Biochemist: The target is an ABM domain-containing protein from Actinomycetota, with this sequence: MAAAIFEAALSAEQAAKLARLMEEGRSTRPAGVLTVALLYDGDRGQLVAIWKSRDALEQYVSETEVPRGRELMRKVGVEPTMTIVDVLDLG

The starting nanobody, numbered sequentially rather than by an antibody scheme, is: QVQLQESGGGLVQAGGSLRLSCAASGNTFSILSMGWYRQAPGKEREFVAGIYSGGTSYADSVKGRFTISRDNAKNTVYLQMNSLKPEDTAVYYCAAHDRRNLDTYWGQGTQVTVSS

This is the structural model for those sequences.
């Protein structure tokens, strides 16, 4: 398993809008996504997408001009950073 | 930090072949994947073919006709385009996806024109 992590500074208003957009688009998640979480500490937001495999995530990135997490964050007016990490355990 | 240079575009008759090349330079160690997109006049840019550590991927419209390959010694990706159709006419862009920050680096584009 692998995770894509999109991170940006978000105002409370931007975080609320992002959460709404994620709820509206839940049924249109890319194939291979197992679960998605939006984390927010009052300053920074993290959109974490857990993928069934690194190959599925890397194939998606290879086919996609703008990854879904970047697209969503741009819609609320921010440019995220992104990293890809291994998921060693998911409880 | 990554520069991409396409070559190999041109004018070709339907049924013909072309081979596009994309040479990457700069910090190529951060590249997760490379690929080709195309944009026809009045249309959005669309995915054509990609190559990543796990293999290759193709748009349905080019499967069986186009082949992507890589020469790691030259940091170069190729797109072999066979059985070309007028619908393949577009500007073809090389893209590289950075493993850090999801940045996409783009080449300048190369024109492919397929005449009937």
């Amino acid at each position: 398993m692998a995770a894509a992590i999109f991170e940006a500074a978000l105002s409370a208003e931007q975080a609320a809008k992002l959460a709404r957009l994620m709820e509206e688009g839940r049924s249109t998640r890319p194939a291979g996504v197992l679960t998605v979480a939006l984390l927010y500490d009052g300053d920074r937001g993290q959109l974490v997408a857990i993928w069934k495999s690194r190959d599925a995530l890397e194939q998606y990135v290879s086919e996609t001009e703008v990854p879904r997490g970047r697209e969503l964050m741009r819609k609320v007016g921010v440019e995220p950073t992104m990293t890809i990490v291994d998921v060693l355990d998911l409880g | 930090q990554v520069q991409l240079q396409e070559s190999g575009g041109g004018l070709v008759q339907a049924g013909g072949s072309l081979r596009l090349s994309c040479a990457a330079s700069g910090n190529t160690f951060s590249i997760l994947s490379m690929g080709w997109y195309r944009q026809a006049p009045g249309k959005e840019r669309e995915f054509v073919a990609g190559i990543y550590s796990g293999g290759t991927s193709y748009a349905d419209s080019v499967k069986g006709r186009f082949t992507i390959s890589r020469d790691n010694a030259k940091n170069t990706v190729y797109l072999q385009m066979n059985s070309l159709k007028p619908e393949d006419t577009a500007v073809y862009y090389c893209a590289a996806h950075d493993r850090r920050n999801l940045d996409t680096y783009w080449g300048q584009g190369t024109q492919v024109t397929v005449s009937s």

Structural biologist: Every structure and binding outcome here is computed, and none has been measured.

Biochemist: Are L32→R and Y52→S in the nanobody substitutions I'd regret ordering?

Structural biologist: Probably; predicted binding gets worse. In the starting design, L32 in CDR1 rests against target E58, while Y52 in CDR2 covers the target's helical E58, Q59 and S62 and hydrogen-bonds to Q59. The variant has no reliable placement. Serine probably cannot replace that broad aromatic contact, though the arginine may share the blame.

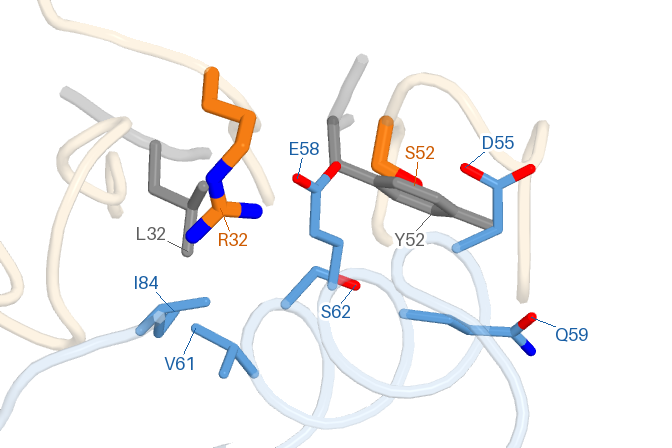
Binder L32→R and Y52→S near target E58, Q59 and S62, with old side chains gray, new ones orange and target residues blue. Each close-up shows one of several predicted models, with close polar atoms joined by dashes; the discussion ignores those that don't recur across predictions.

Biochemist: Which direction does binding move with N101→F and L102→I in CDR3?

Structural biologist: Downward, in the prediction. Binder N101 hydrogen-bonds to the backbone of target M82, and binder L102 lies against target V61 and M82. Both reach target R70 through their backbones. The new arrangement is uncertain, but a phenylalanine side chain cannot make asparagine's hydrogen bond, which may contribute.

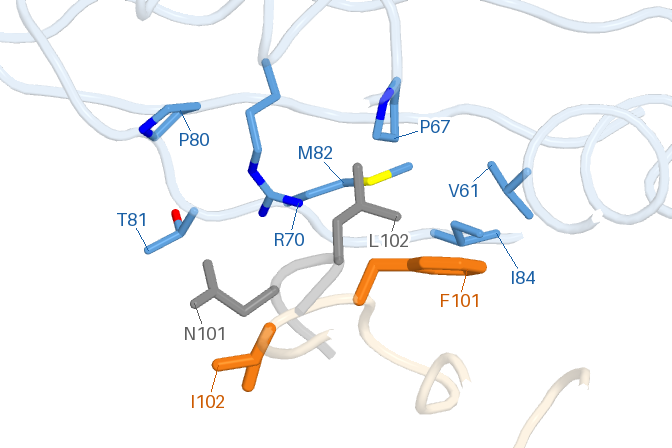
Binder N101→F and L102→I beside target V61, R70, T81 and M82.

Biochemist: Following Y52→I and N101→L, how does the binder compare with the incumbent?

Structural biologist: It is predicted to bind worse than the incumbent, still the starting design. Both substitutions put plain hydrocarbon where a side chain hydrogen-bonds to the target, at Q59 and the M82 backbone respectively. Losing those bonds is a plausible cause, although the variant's own contacts cannot be trusted.

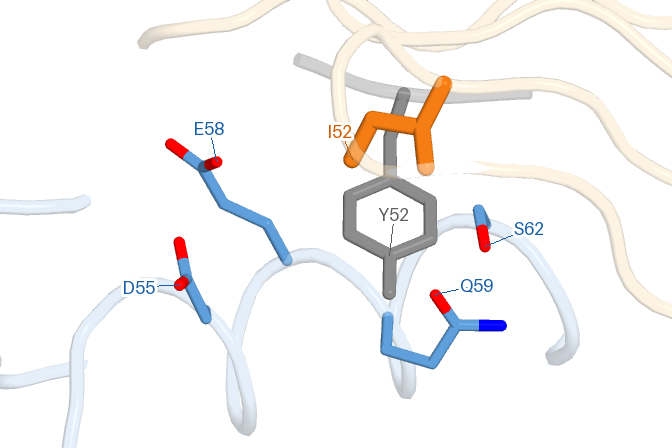
Binder Y52→I beside target E58, Q59 and S62.

Biochemist: Briefly: S33→K with D103→I, and binding?

Structural biologist: The pair greatly impairs modelled binding. The binder's small S33 sits against target S62, while its D103 has no consistent partner. No dependable complex emerges. Lysine may be too long to fit against the helix, but I cannot separate that from the loss of aspartate.

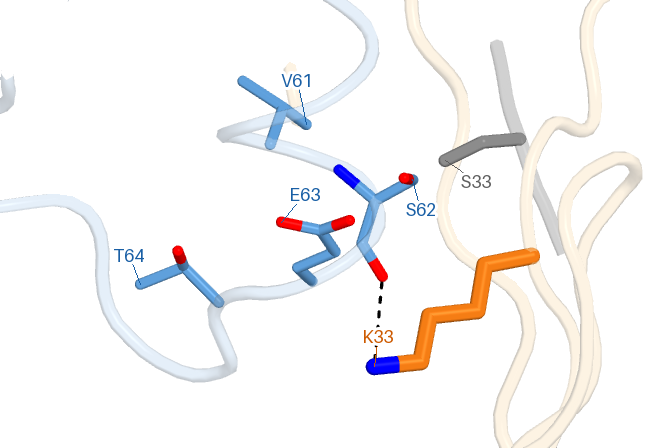
Binder S33→K near target V61, S62, E63 and T64.

Biochemist: If we swap in Y52→I and N101→D, does the binder hold on any differently?

Structural biologist: Yes, its predicted hold weakens, and its position becomes uncertain. Isoleucine again removes the ring lying along the target helix. Aspartate keeps asparagine's shape but cannot donate a side-chain hydrogen bond to the backbone of target M82. Either loss could matter.

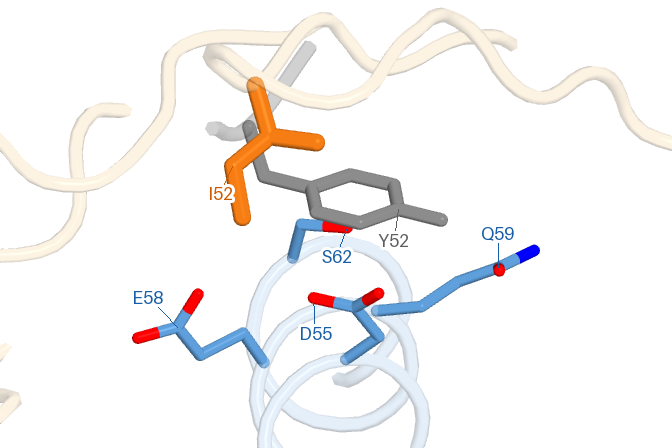
Binder Y52→I with target D55, E58, Q59 and S62.

Biochemist: Would I regret ordering G54→D with R100→K?

Structural biologist: Not really; predicted binding is about unchanged, and the incumbent stays. Binder G54 only grazes target D55 and E58, and aspartate brings a like charge near D55. New hydrogen bonds from binder Y37 and S53 may offset that repulsion. At binder position 100, neither arginine nor lysine engages the target steadily.

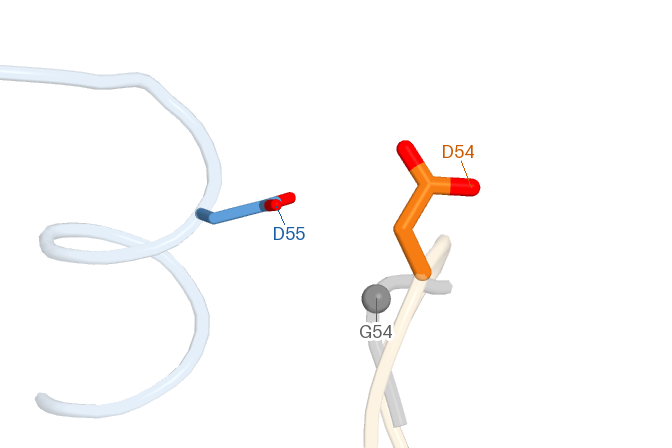
Binder G54→D beside target D55.

Biochemist: Which way does binding move with H97→K and R100→I?

Structural biologist: Sharply upward in the prediction, making this the new incumbent. In CDR3, H97 touches target V61 and S62. Lysine keeps the V61 contact and adds hydrogen bonds to the backbone of target T64 and E65. Its long, positive side chain seems suited to the carbonyl oxygens of this acidic loop. Binder I100 only brushes target M82 and T83. Elsewhere, binder D103 gains a salt bridge with target R70, while binder N101 loses its contact with target T81 and its backbone-to-backbone bond with M82. Lysine offers the clearer explanation, but the substitutions come together.

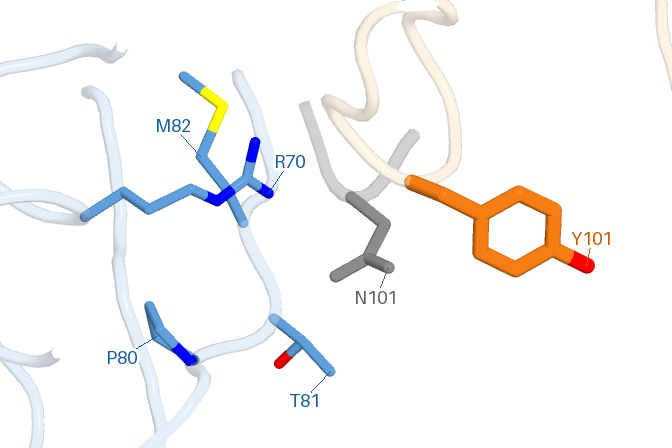
Binder N101→Y, laid onto the earlier design's pose, near target R70, T81 and M82.

Biochemist: And N101→Y together with S57→Y, made from the starting design before that lysine goes in: how does the binder compare?

Structural biologist: It is predicted to bind far worse than the starting design, with no settled placement. Binder S57 hydrogen-bonds to target E63, and binder N101 to the backbone of target M82. Bulky rings may crowd sites that suit these short polar side chains. Neither tyrosine is kept; it is H97→K and R100→I that carry forward.

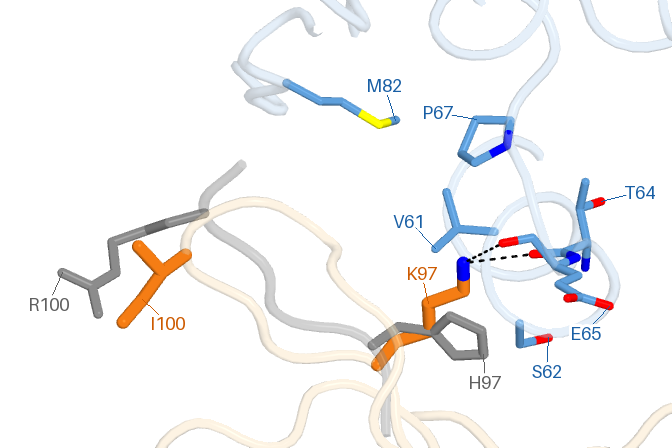
Binder H97→K and R100→I near target V61, T64, E65 and M82.

Biochemist: Briefly: S57→T with L102→Y, and binding?

Structural biologist: The pair improves predicted binding, and both join the incumbent. Threonine preserves serine's hydrogen bond to target E63. Tyrosine keeps leucine's contacts with target V61, M82 and I84 and extends to T83, while binder Y52 gains a hydrogen bond to target D55. Broader coverage of the strand may help, despite binder D103 now approaching the like charge of target E79.

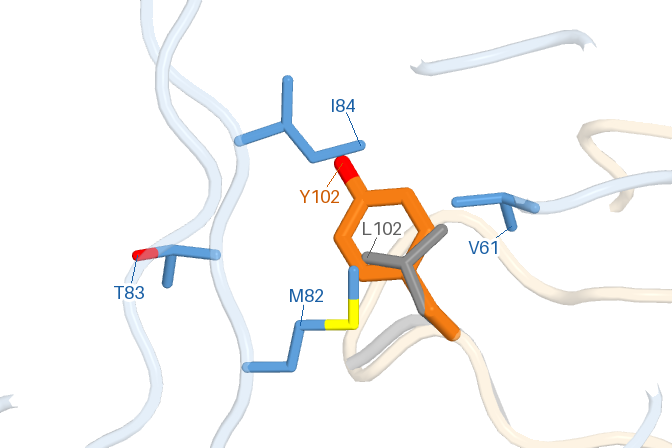
Binder L102→Y beside target V61, M82, T83 and I84.

Biochemist: If we swap in K97→H and Y102→T, does the hold change?

Structural biologist: Yes, the modelled hold is far weaker. Histidine still touches target V61 but lacks lysine's bonds to the T64 and E65 backbone. Threonine hydrogen-bonds to target R70 and the P80 backbone, yet gives up V61, T83 and I84. Binder N101 also loses its bonds to target R70 and M82. The new polar contacts apparently cannot cover these losses.

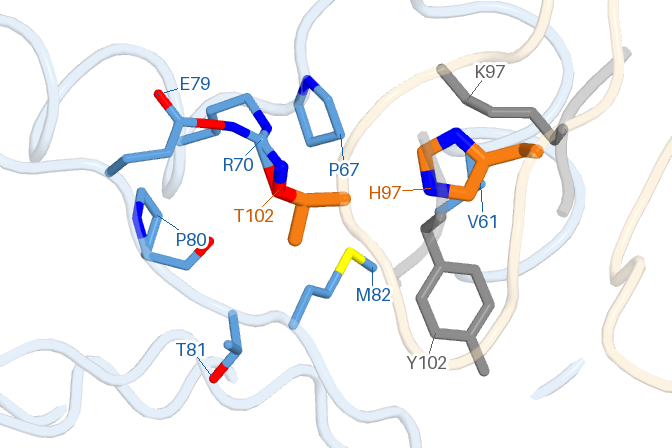
Binder K97→H and Y102→T near target V61, R70, P80 and M82.

Biochemist: Is T28→V with Y102→I something I'd regret ordering?

Structural biologist: No, it improves computed binding and becomes the incumbent. Isoleucine drops tyrosine's contact with target T83 but keeps V61, M82 and I84, a nonpolar patch that may suit its compact, branched shape. Binder T57 now touches target Q59, and binder D103 no longer sits close to target E79. Binder position 28 has no lasting contact before or after, so any contribution from it is unexplained.

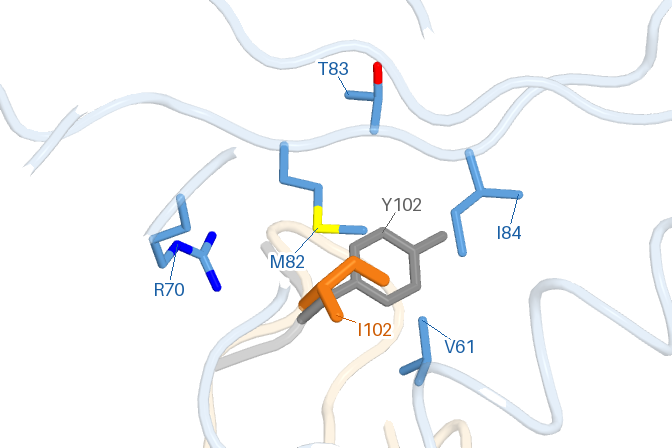
Binder Y102→I beside target V61, M82, T83 and I84.

Biochemist: Which direction does binding take with S33→E and K97→N?

Structural biologist: Steeply downward in the prediction, with no convincing bound arrangement. Glutamate replaces the small serine beside target S62, bringing negative charge toward an already acidic helix. Asparagine is neutral and probably too short to reproduce lysine's bonds to target T64 and E65. Both are plausible liabilities.

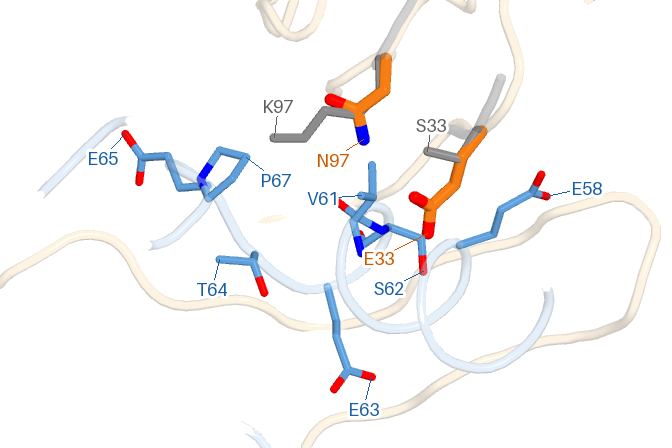
Binder S33→E and K97→N, laid onto the earlier design's pose, near target S62, E63, T64 and E65.

Biochemist: Following T57→S and I102→H, how does the design compare with the incumbent?

Structural biologist: It is expected to bind far worse. Serine keeps the bond to target E63 but loses Q59. Histidine retains isoleucine's contacts and adds target T83, so touching more is not enough; its polar ring may be a poor match for the nonpolar patch. Binder D103 also approaches target E79 again, and binder S33 loses touch with target S62.

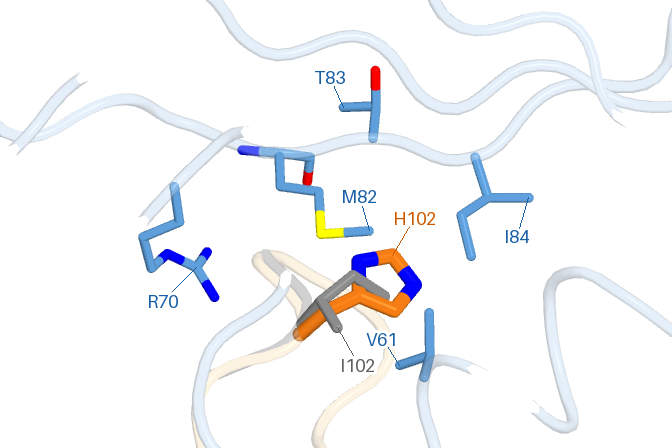
Binder I102→H beside target V61, M82, T83 and I84.

Biochemist: Briefly: G54→Y with K97→G?

Structural biologist: They severely impair predicted binding and leave the docking uncertain. Glycine removes the side chain that touches target V61 and bonds to the T64 and E65 backbone. Tyrosine adds bulk where binder G54 just skims target D55. I suspect the missing lysine, though this design does not isolate it.

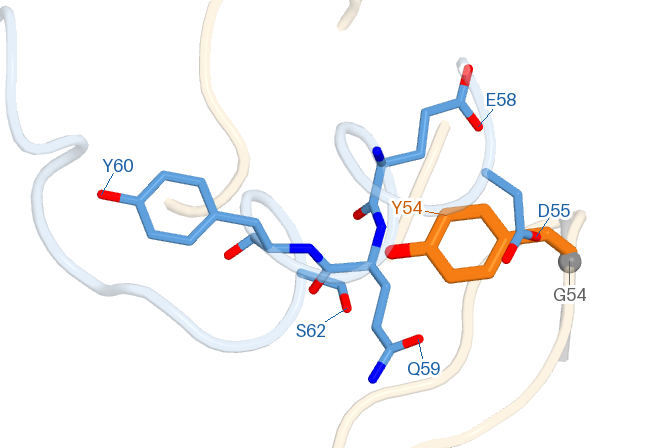
Binder G54→Y, laid onto the earlier design's pose, near target D55, E58 and Q59.

Biochemist: If we swap in N101→G and T104→N, does the binder hold on differently?

Structural biologist: Yes, it loses much of its predicted hold. Glycine keeps the backbone bond to target R70 but has no side chain to bond with the M82 backbone, and it may loosen CDR3. Binder N104 bonds to the backbone of target E65 just as threonine does. Binder Y37 also loses its bond to target T64.

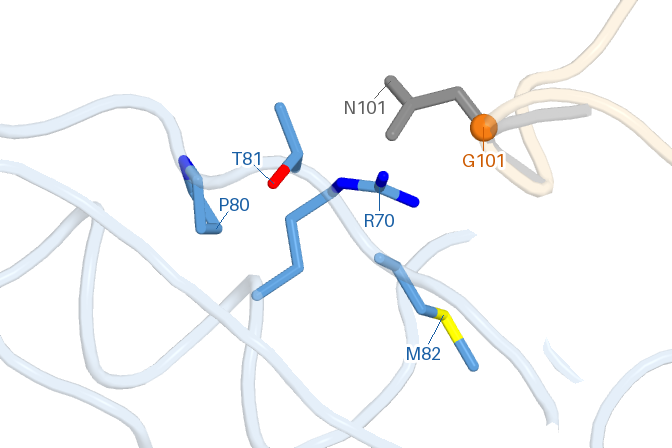
Binder N101→G near target R70, T81 and M82.

Biochemist: Would I regret ordering G54→N with K97→W?

Structural biologist: Probably; modelled binding gets far worse, and the binder finds no clear placement. Tryptophan puts a large, neutral ring where lysine reaches the backbone of target T64 and E65, so crowding and lost bonds are both possible. The effect of asparagine, at the rim near target D55, cannot be separated.

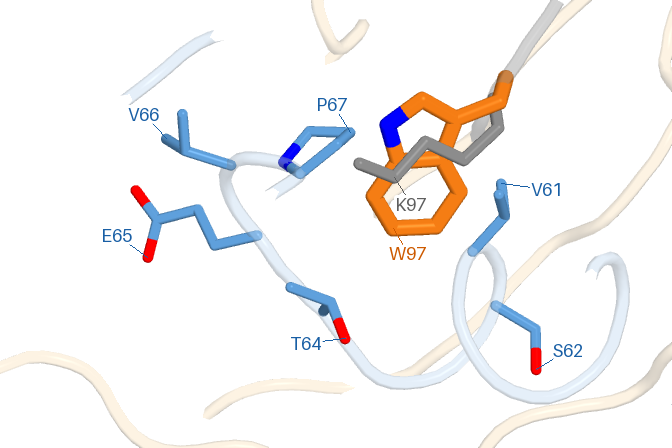
Binder K97→W, laid onto the earlier design's pose, near target V61, T64 and E65.

Biochemist: Which direction does binding move with G54→N and I102→L?

Structural biologist: Downward, as predicted, so the incumbent stays. Asparagine, like glycine, only grazes target D55. Leucine meets the same target V61, M82 and I84 as isoleucine and keeps the backbone bond to R70. Binder S53 even gains a backbone bond to target E58. The contacts do not explain the decline.

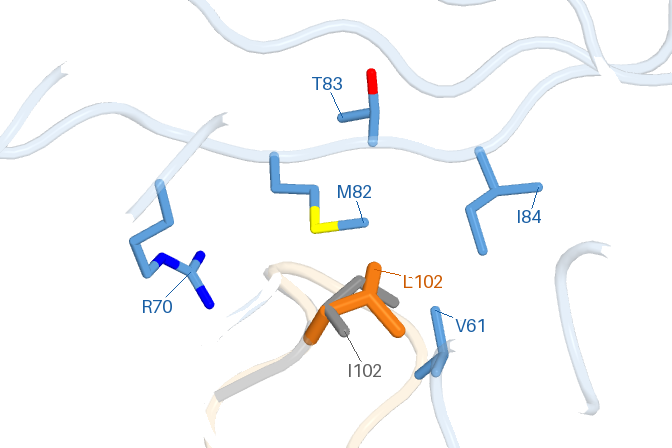
Binder I102→L beside target V61, R70, M82 and I84.

Biochemist: Which design is best overall?

Structural biologist: The one carrying T28→V, S57→T, H97→K, R100→I and L102→I, which is predicted to bind far better than the start: QVQLQESGGGLVQAGGSLRLSCAASGNVFSILSMGWYRQAPGKEREFVAGIYSGGTTYADSVKGRFTISRDNAKNTVYLQMNSLKPEDTAVYYCAAKDRINIDTYWGQGTQVTVSS

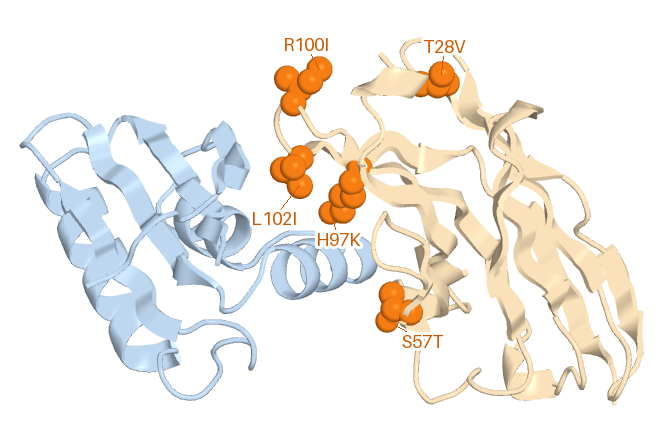
The final complex, with the target pale blue, the binder pale orange and side chains that differ from the start as orange spheres.

Biochemist: What does this target want from a binder?

Structural biologist: Along the target's acidic helix, the predictions favor the binder's aromatic Y52 and small hydroxyl side chains at S33, S53 and T57. For the target's T64 and E65 loop, they favor a long, positive hydrogen-bond donor, binder K97, supported by T104 and the framework's Y37, W106 and R45, which forms a salt bridge with target E65. At the target's strand, they favor binder N101's amide bonding to the M82 backbone, and a hydrophobic residue at binder position 102, isoleucine in the best design, against target V61, M82 and I84.

Designs fare worse in the predictions when they replace binder Y52, K97 or N101, put charge at 33 or a bulky ring at 57, or use threonine or histidine at 102. Every design changes two positions, so each single-residue preference remains an inference.